Fitting a two-helix minibinder to a methyltransferase domain

A phenylalanine presents its ring from a helix on our target, a methyltransferase type 11 domain-containing protein from a Chloroflexota bacterium. Around it lie tyrosines, small greasy side chains and a scattering of charges. We start with a 63-residue minibinder aimed at this surface. Every structure and outcome here is computed, and none has been checked by experiment.

Target: MKINLGCGSDVRSGFVNIDRLPQGKMSQDVYRQGDIRSLDWLAEDGTVDEIIAIDCLEYLPSNEVQPAIANWAQKLVPGGILKILVPDCFVVSQAFYLGQLDLPEFLKIMFGTQENGDNRLSAIDVNTLLAIISDTGLTLILKRYEGVAIYVEASK

Starting design: MSKEQREAMIKFLKRSIPYLRDQLEDAQNAPDAGSPKTQAKIAQLKQDIAKVKRDLKEVQEQQ

Predicted structure:
Amino acid sequence: MKINLGCGSDVRSGFVNIDRLPQGKMSQDVYRQGDIRSLDWLAEDGTVDEIIAIDCLEYLPSNEVQPAIANWAQKLVPGGILKILVPDCFVVSQAFYLGQLDLPEFLKIMFGTQENGDNRLSAIDVNTLLAIISDTGLTLILKRYEGVAIYVEASK
Amino acid sequence: MSKEQREAMIKFLKRSIPYLRDQLEDAQNAPDAGSPKTQAKIAQLKQDIAKVKRDLKEVQEQQ
């Protein structure tokens, strides 16, 4: 099983695509409406090959980020992969300082569009994300910057 | 600028340098490092490091 968390419009073939918002024209084989903070409703522990969480962590309150990642890690098979992309709040601030983001761009990245439920609730930096990954017992495979975001791959 | 504000700015600027160096290294080692887009990003990152270093020196030299 492969899971695409917080997919929005990024629906991926071969994945169970999950978001909180309804997608009224999609089959449940392609899209499932559900809470991404815990996957206990979707999968048994040790059964998932791959979990993708692209631009979804920032929609969780800060105190829910670590428990969510810990729950996702429990679902992975041995050698299963967690992939995360999330804005790095230090790099966003640095880009703003350097004049590479204007105020509207900075606000959109940090808080979302504030329209249609697009409200970001927290921020994280690379050091905090890597510490959470290590504390869950996952092994970091890859860390790289993508614009003002940090991308990580970690294995069980 | 207050002593507290100066100290906070120094911390921010000092911390910015390794972040920018990591971004520069990632871009230089990317599979598409030779592309015009990635080369422009590399040039921008080098300019950003130089600016942060100048700003850090200026803040440190204030009383």

The binder's first helix runs from the target's Tyr97, past Gln94 and that phenylalanine, Phe90, to a strand carrying Lys143, Arg144 and Tyr145. Its second helix meets the target's Tyr97, Leu98 and Gln100. Below, residues numbered up to 63 are the binder's, and higher numbers are the target's. A script picks the substitutions, and each mutant is made from and compared with the current lead, initially the starting design.

Problem: How does the L13F, L20I mutant fare against the target?

Solution: It is predicted to fare worse. Phe13 still rests against the target's Tyr97, and Ile20 against Gln94, as the leucines do. The partners are unchanged, so the contacts leave the loss unexplained.

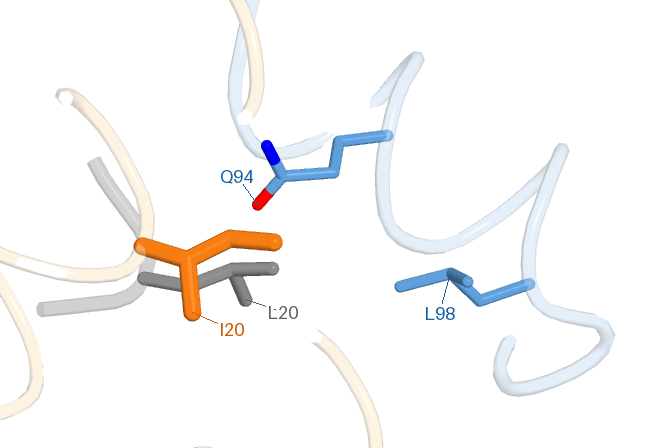
L20I near Gln94 and Leu98, with the old side chain gray, the new one orange and target residues blue. Only one of the repeated predictions is pictured each time, with dashes for its possible hydrogen bonds; the discussion ignores those that don't recur across predictions.

Problem: What is the net effect on binding of R15Q with A50I?

Solution: A predicted gain, and this becomes the current lead. Gln15 keeps the arginine's contact with the target's Phe90 but gives up its salt bridge to Asp125, so that charge pair appears dispensable. Position 50, on the second helix, stays off the target. Either substitution could be responsible.

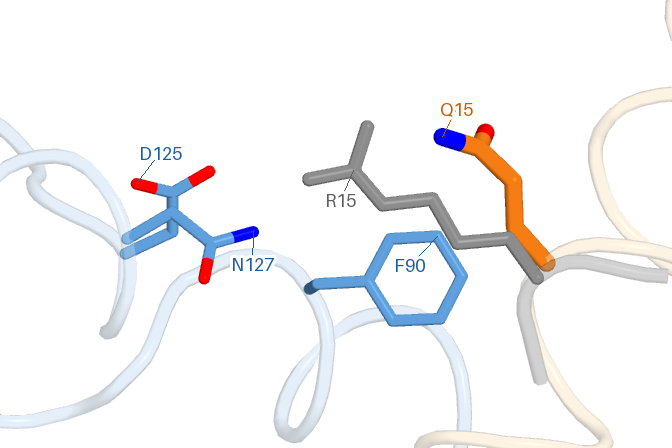
R15Q with the target's Phe90, Asp125 and Asn127.

Problem: How do L13Y and S16Q affect the favourability of binding?

Solution: It drops sharply in the model. Gln16 adds a hydrogen bond to the target's Gln94 and reaches Tyr97, but Tyr13 only grazes Tyr97. Meanwhile Met9 loses Tyr97, and Phe12 loses Phe90 and Ser93. The larger side chains may be prying this end of the helix away.

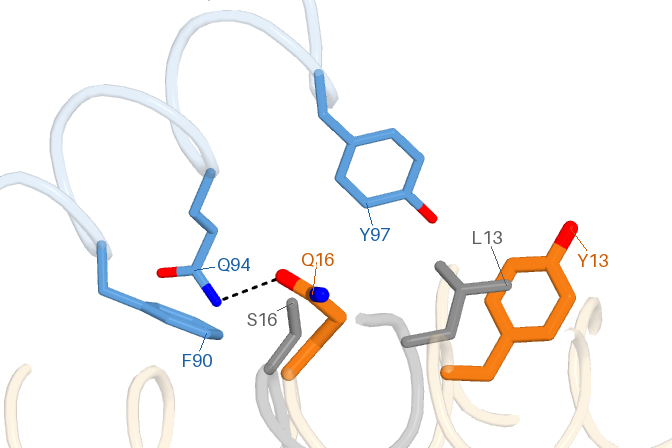
S16Q and L13Y beside the target's Phe90, Gln94 and Tyr97.

Problem: If built, would the S16A, Q23M mutant beat the current lead?

Solution: Most likely yes, by the prediction, and it takes over. Both positions give up hydrogen bonds to the target's Gln94. Ala16 stays against Phe90, while Met23 lies on Val91 and Tyr145, a greasy patch that plausibly suits methionine better than glutamine. Tyr19 gains a hydrogen bond to Asp88, though Met9 slips off Tyr97.

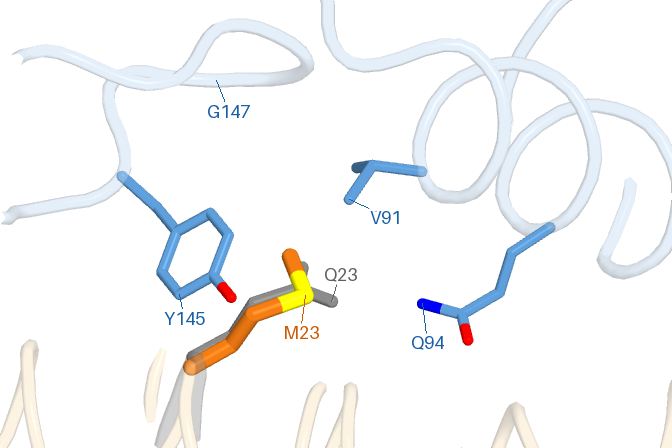
Q23M among the target's Val91, Gln94, Tyr145 and Gly147.

Problem: How does the Q5E, L45Y mutant compare?

Solution: It is predicted to fare about equally, so the lead stays. Neither position, one on each helix, holds a contact with the target before or after.

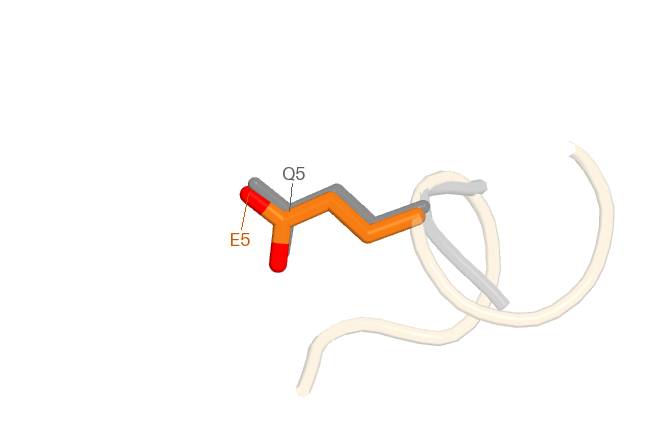
Q5E, with no target residue close enough to draw.

Problem: What do D26N and Q47K do to binding overall?

Solution: The model gives a net loss. Asn26 keeps the aspartate's contacts with the target's Arg144 and Tyr145, and adds a hydrogen bond to the Lys143 backbone. Position 47 stays clear. Both substitutions make the binder more positive, which may be unwelcome opposite a strand bearing lysine and arginine.

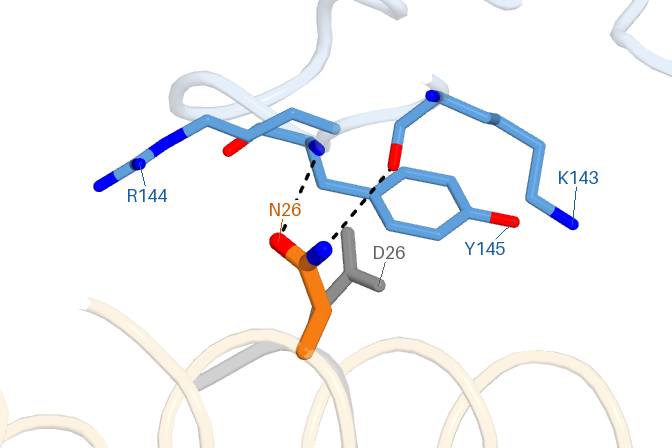
D26N alongside the target's Lys143, Arg144 and Tyr145.

Problem: Does binding become more or less favourable with M23L and D26E?

Solution: Much less, as computed. Leu23 retains the target's Tyr145 but loses Val91. The longer Glu26 still bonds to the Tyr145 backbone but no longer nestles against that residue. Tyr19 also loses Asp88, and Asp22 its salt bridge to Lys143, so two conservative swaps seem to unsettle the whole neighbourhood.

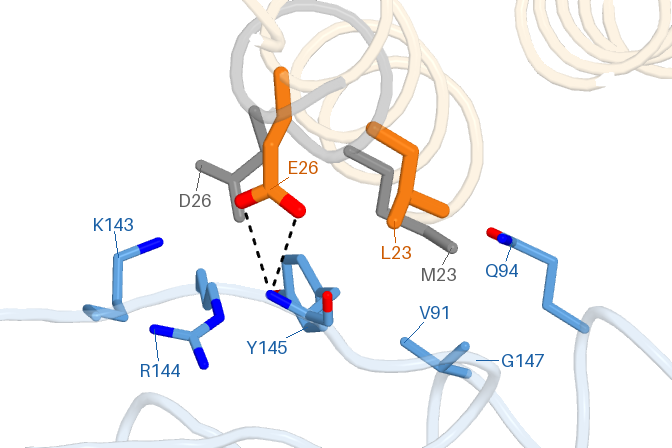
D26E and M23L with the target's Val91, Lys143, Arg144 and Tyr145.

Problem: Would the R21K, N29T mutant outdo the current lead?

Solution: It is expected to, and it becomes the new lead. Both positions are on the first helix, and neither engages the target before or after. Met9 regains the target's Tyr97, perhaps through a shift in how the helix sits, but the contacts offer no direct explanation.

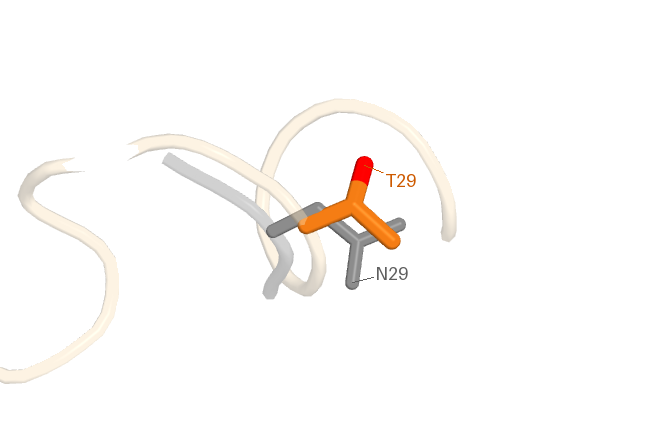
N29T, with no target residue near enough to show.

Problem: How does the P31A, K51G mutant fare?

Solution: Far worse, the model predicts. Pro31, in the binder's loop, brushes the target's Arg144, and Lys51 leans on Leu98. Both contacts disappear. Glycine has no side chain to cover a leucine, and it may also loosen the second helix.

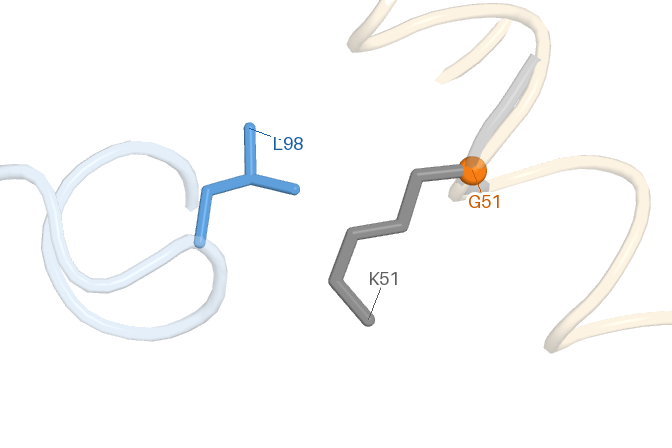
K51G opposite the target's Leu98.

Problem: What is the net effect of F12I with L20I?

Solution: A large predicted loss. Phe12 spreads its ring across the target's Phe90, Ser93, Gln94 and Tyr97, whereas Ile12 merely skims Phe90. Met9 loses Tyr97 too, while Ile20 keeps Gln94. The missing ring is the natural suspect, although L20I has already appeared in another losing mutant.

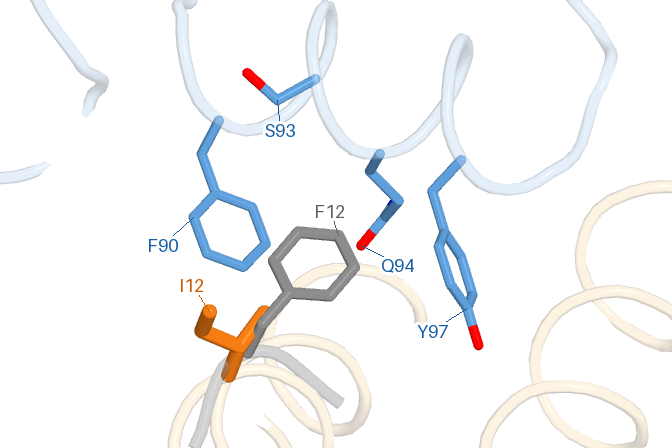
F12I facing the target's Phe90, Ser93, Gln94 and Tyr97.

Problem: How do Q15R and A16S change the favourability of binding?

Solution: It is essentially unaffected in the model, and the lead stays. Both substitutions restore starting residues and keep contact with the target's Phe90. Arg15 recovers its salt bridge to Asp125, and Ser16 bonds to Gln94. Such polar contacts may only repay the cost of shedding water. The tie also hints that the earlier gains owe something to Ile50 and Met23.

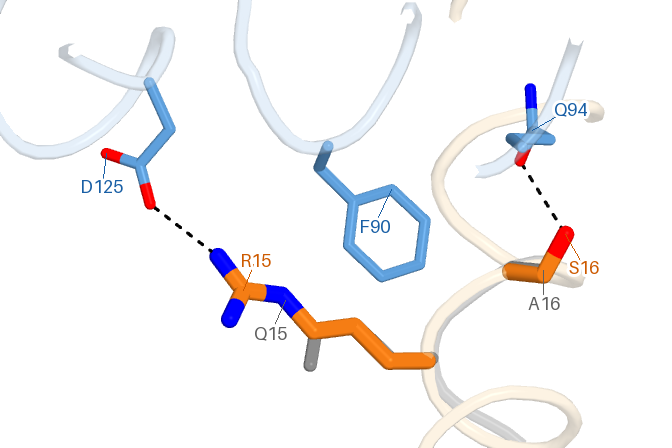
A16S and Q15R near the target's Phe90, Gln94 and Asp125.

Problem: Would the L13R, K51M mutant beat the current lead?

Solution: Probably not; it is predicted to fall far short. Arg13 touches the target's Tyr97 and adds a hydrogen bond to it, and Met51 covers Leu98 as lysine does. Met9, however, loses Tyr97. Position 13 may have little room for anything bigger than leucine.

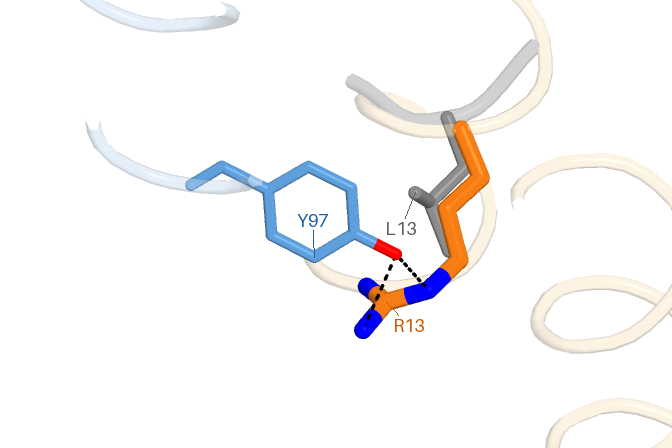
L13R next to the target's Tyr97.

Problem: How does the Y19W, D48V mutant compare?

Solution: It fares far worse in the prediction, which cannot place the binder reliably. In the lead, Tyr19 sits among the target's Phe90, Val91 and Val126 and bonds to Asp88, while Asp48 touches Leu98 and bonds to Gln100. Both helices are altered, and there are no trustworthy new contacts to read.

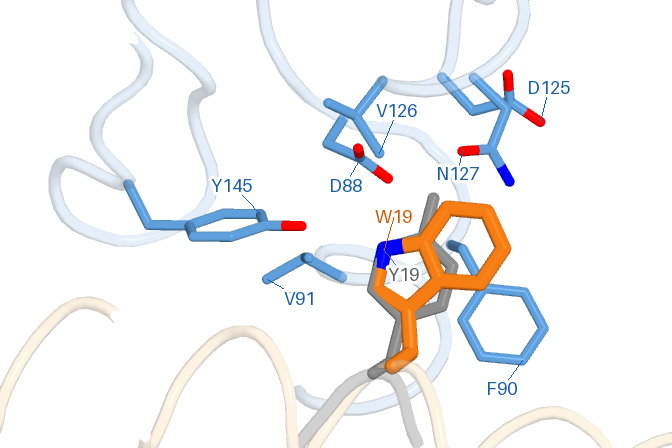
Y19W with the target's Asp88, Phe90, Val91 and Val126.

Problem: What is the overall effect of F12Y and M23V?

Solution: A large computed loss. Tyr12 keeps the phenylalanine's partners and adds hydrogen bonds to the target's Ser93 and Gln94. Ala16 picks up Gln94, but Leu20 loses it and Met9 loses Tyr97. Val23, like Leu23 earlier, holds Tyr145 and misses Val91, suggesting that methionine's reach matters. The new hydroxyl could share the blame.

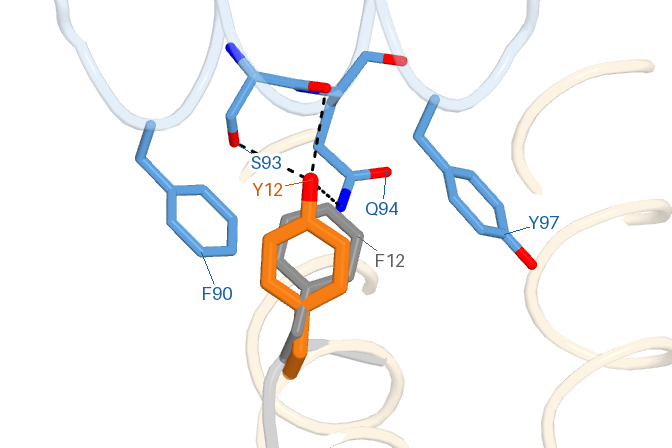
F12Y against the target's Phe90, Ser93, Gln94 and Tyr97.

Problem: What happens to the favourability of binding with K41E and D48I?

Solution: It is predicted to fall steeply. Glu41 gives up the lysine's faint contact with the target's Tyr145 and Gly147. Ile48 keeps Leu98 but cannot hydrogen bond to Gln100, which may leave that amide unsatisfied. A new salt bridge from Asp32 to Arg144 and a bond from Tyr19 to the Val126 backbone do not compensate.

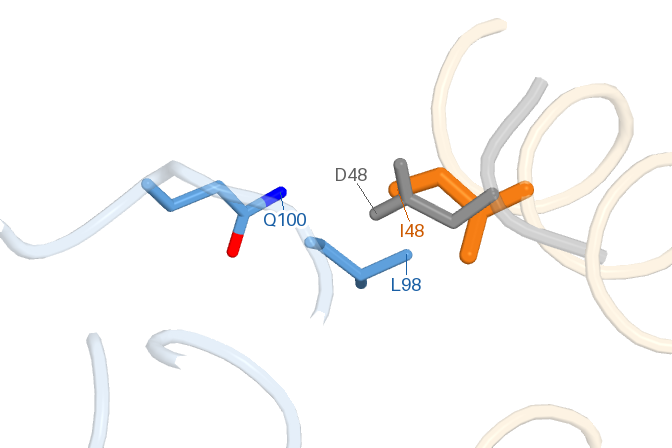
D48I beside the target's Leu98 and Gln100.

Problem: If made, would the L13W, D26E mutant surpass the current lead?

Solution: Probably not; it comes out far behind, with no dependable modelled arrangement. The lead uses Leu13 against the target's Tyr97 and Asp26 against Arg144 and Tyr145. Larger residues at both ends of the contact would fit the earlier losses at these positions, but the cause remains uncertain.

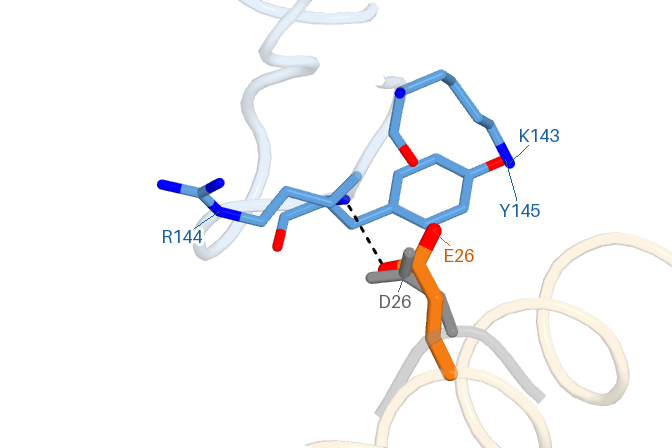
D26E by the target's Lys143, Arg144 and Tyr145.

Problem: How does the Y19W, L20T mutant fare?

Solution: Worse, by the prediction. Trp19 keeps a hydrogen bond to the target's Asp88 and contacts with Phe90 and Val126, but trades Val91 for Asp125. Thr20 replaces leucine's packing against Gln94 with a hydrogen bond. Both plausibly weaken the nonpolar middle of the interface.

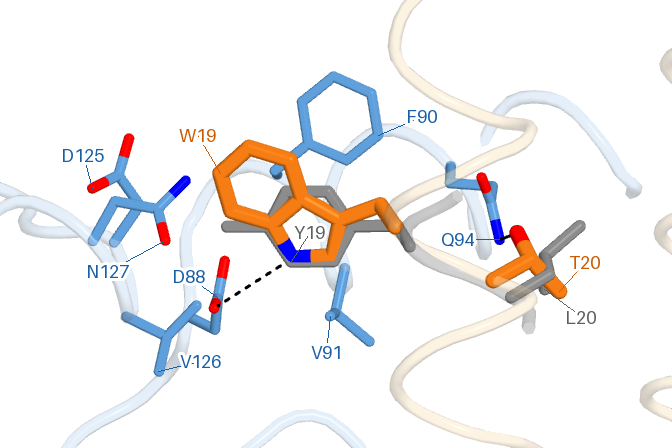
Y19W and L20T with the target's Asp88, Phe90, Val91, Gln94, Asp125 and Val126.

Problem: What net effect do L20P and A30F have?

Solution: A large predicted loss. Ala30, in the loop, only brushes the target's Arg144, while Phe30 settles against it and Leu142, and Asp32 gains a salt bridge to Arg144. Pro20 still meets Gln94, but Phe12 loses Gln94 and Met9 loses Tyr97. Proline lacks the backbone NH a helix needs, so it may distort the main binding helix.

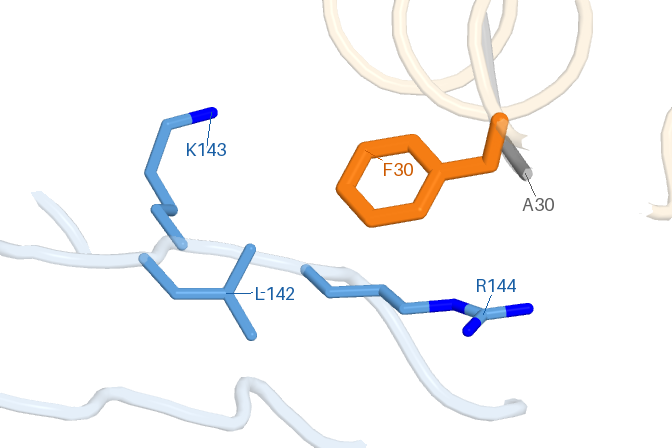
A30F near the target's Leu142, Lys143 and Arg144.

The best design overall is the lead established by R21K and N29T, which also carries R15Q, A50I, S16A and Q23M. It is predicted to bind far better than the start, with a confidently modelled interface.

Final design: MSKEQREAMIKFLKQAIPYLKDMLEDAQTAPDAGSPKTQAKIAQLKQDIIKVKRDLKEVQEQQ

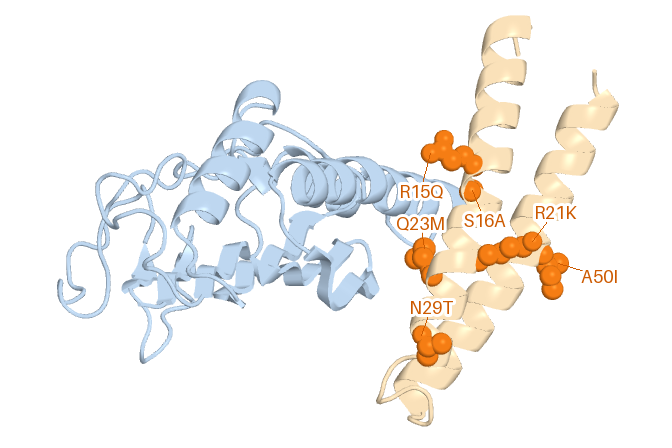
The final complex, with the target pale blue, the binder pale orange and side chains that differ from the start as orange spheres.

So what does this target want? Since the substitutions come in pairs, the lessons for single positions are inferences. The predictions favor a continuous, mostly nonpolar stripe along the first helix. Phe12 spans the target's Phe90 to Tyr97, with Met9 and Leu13 against Tyr97. Tyr19 covers Phe90, Val91 and Val126 while bonding to Asp88, Leu20 rests on Gln94, and a long, flexible Met23 bridges Val91 and Tyr145. Position 16 suits a small residue, alanine or serine, and position 15 accepts glutamine or arginine.

At the edges, the predictions favor short acidic side chains: Asp22 by the target's Lys143, Asp26 at the Tyr145 backbone and Asp48 at Gln100. Lys51 covers Leu98, and Asp55 bonds to Tyr97. They disfavor extra bulk at 13, 16 and 19, branched residues at 23, greasy ones at 48, and proline or glycine within the helices. Above all, added hydrogen bonds and salt bridges bring no predicted gain when the surrounding packing is lost.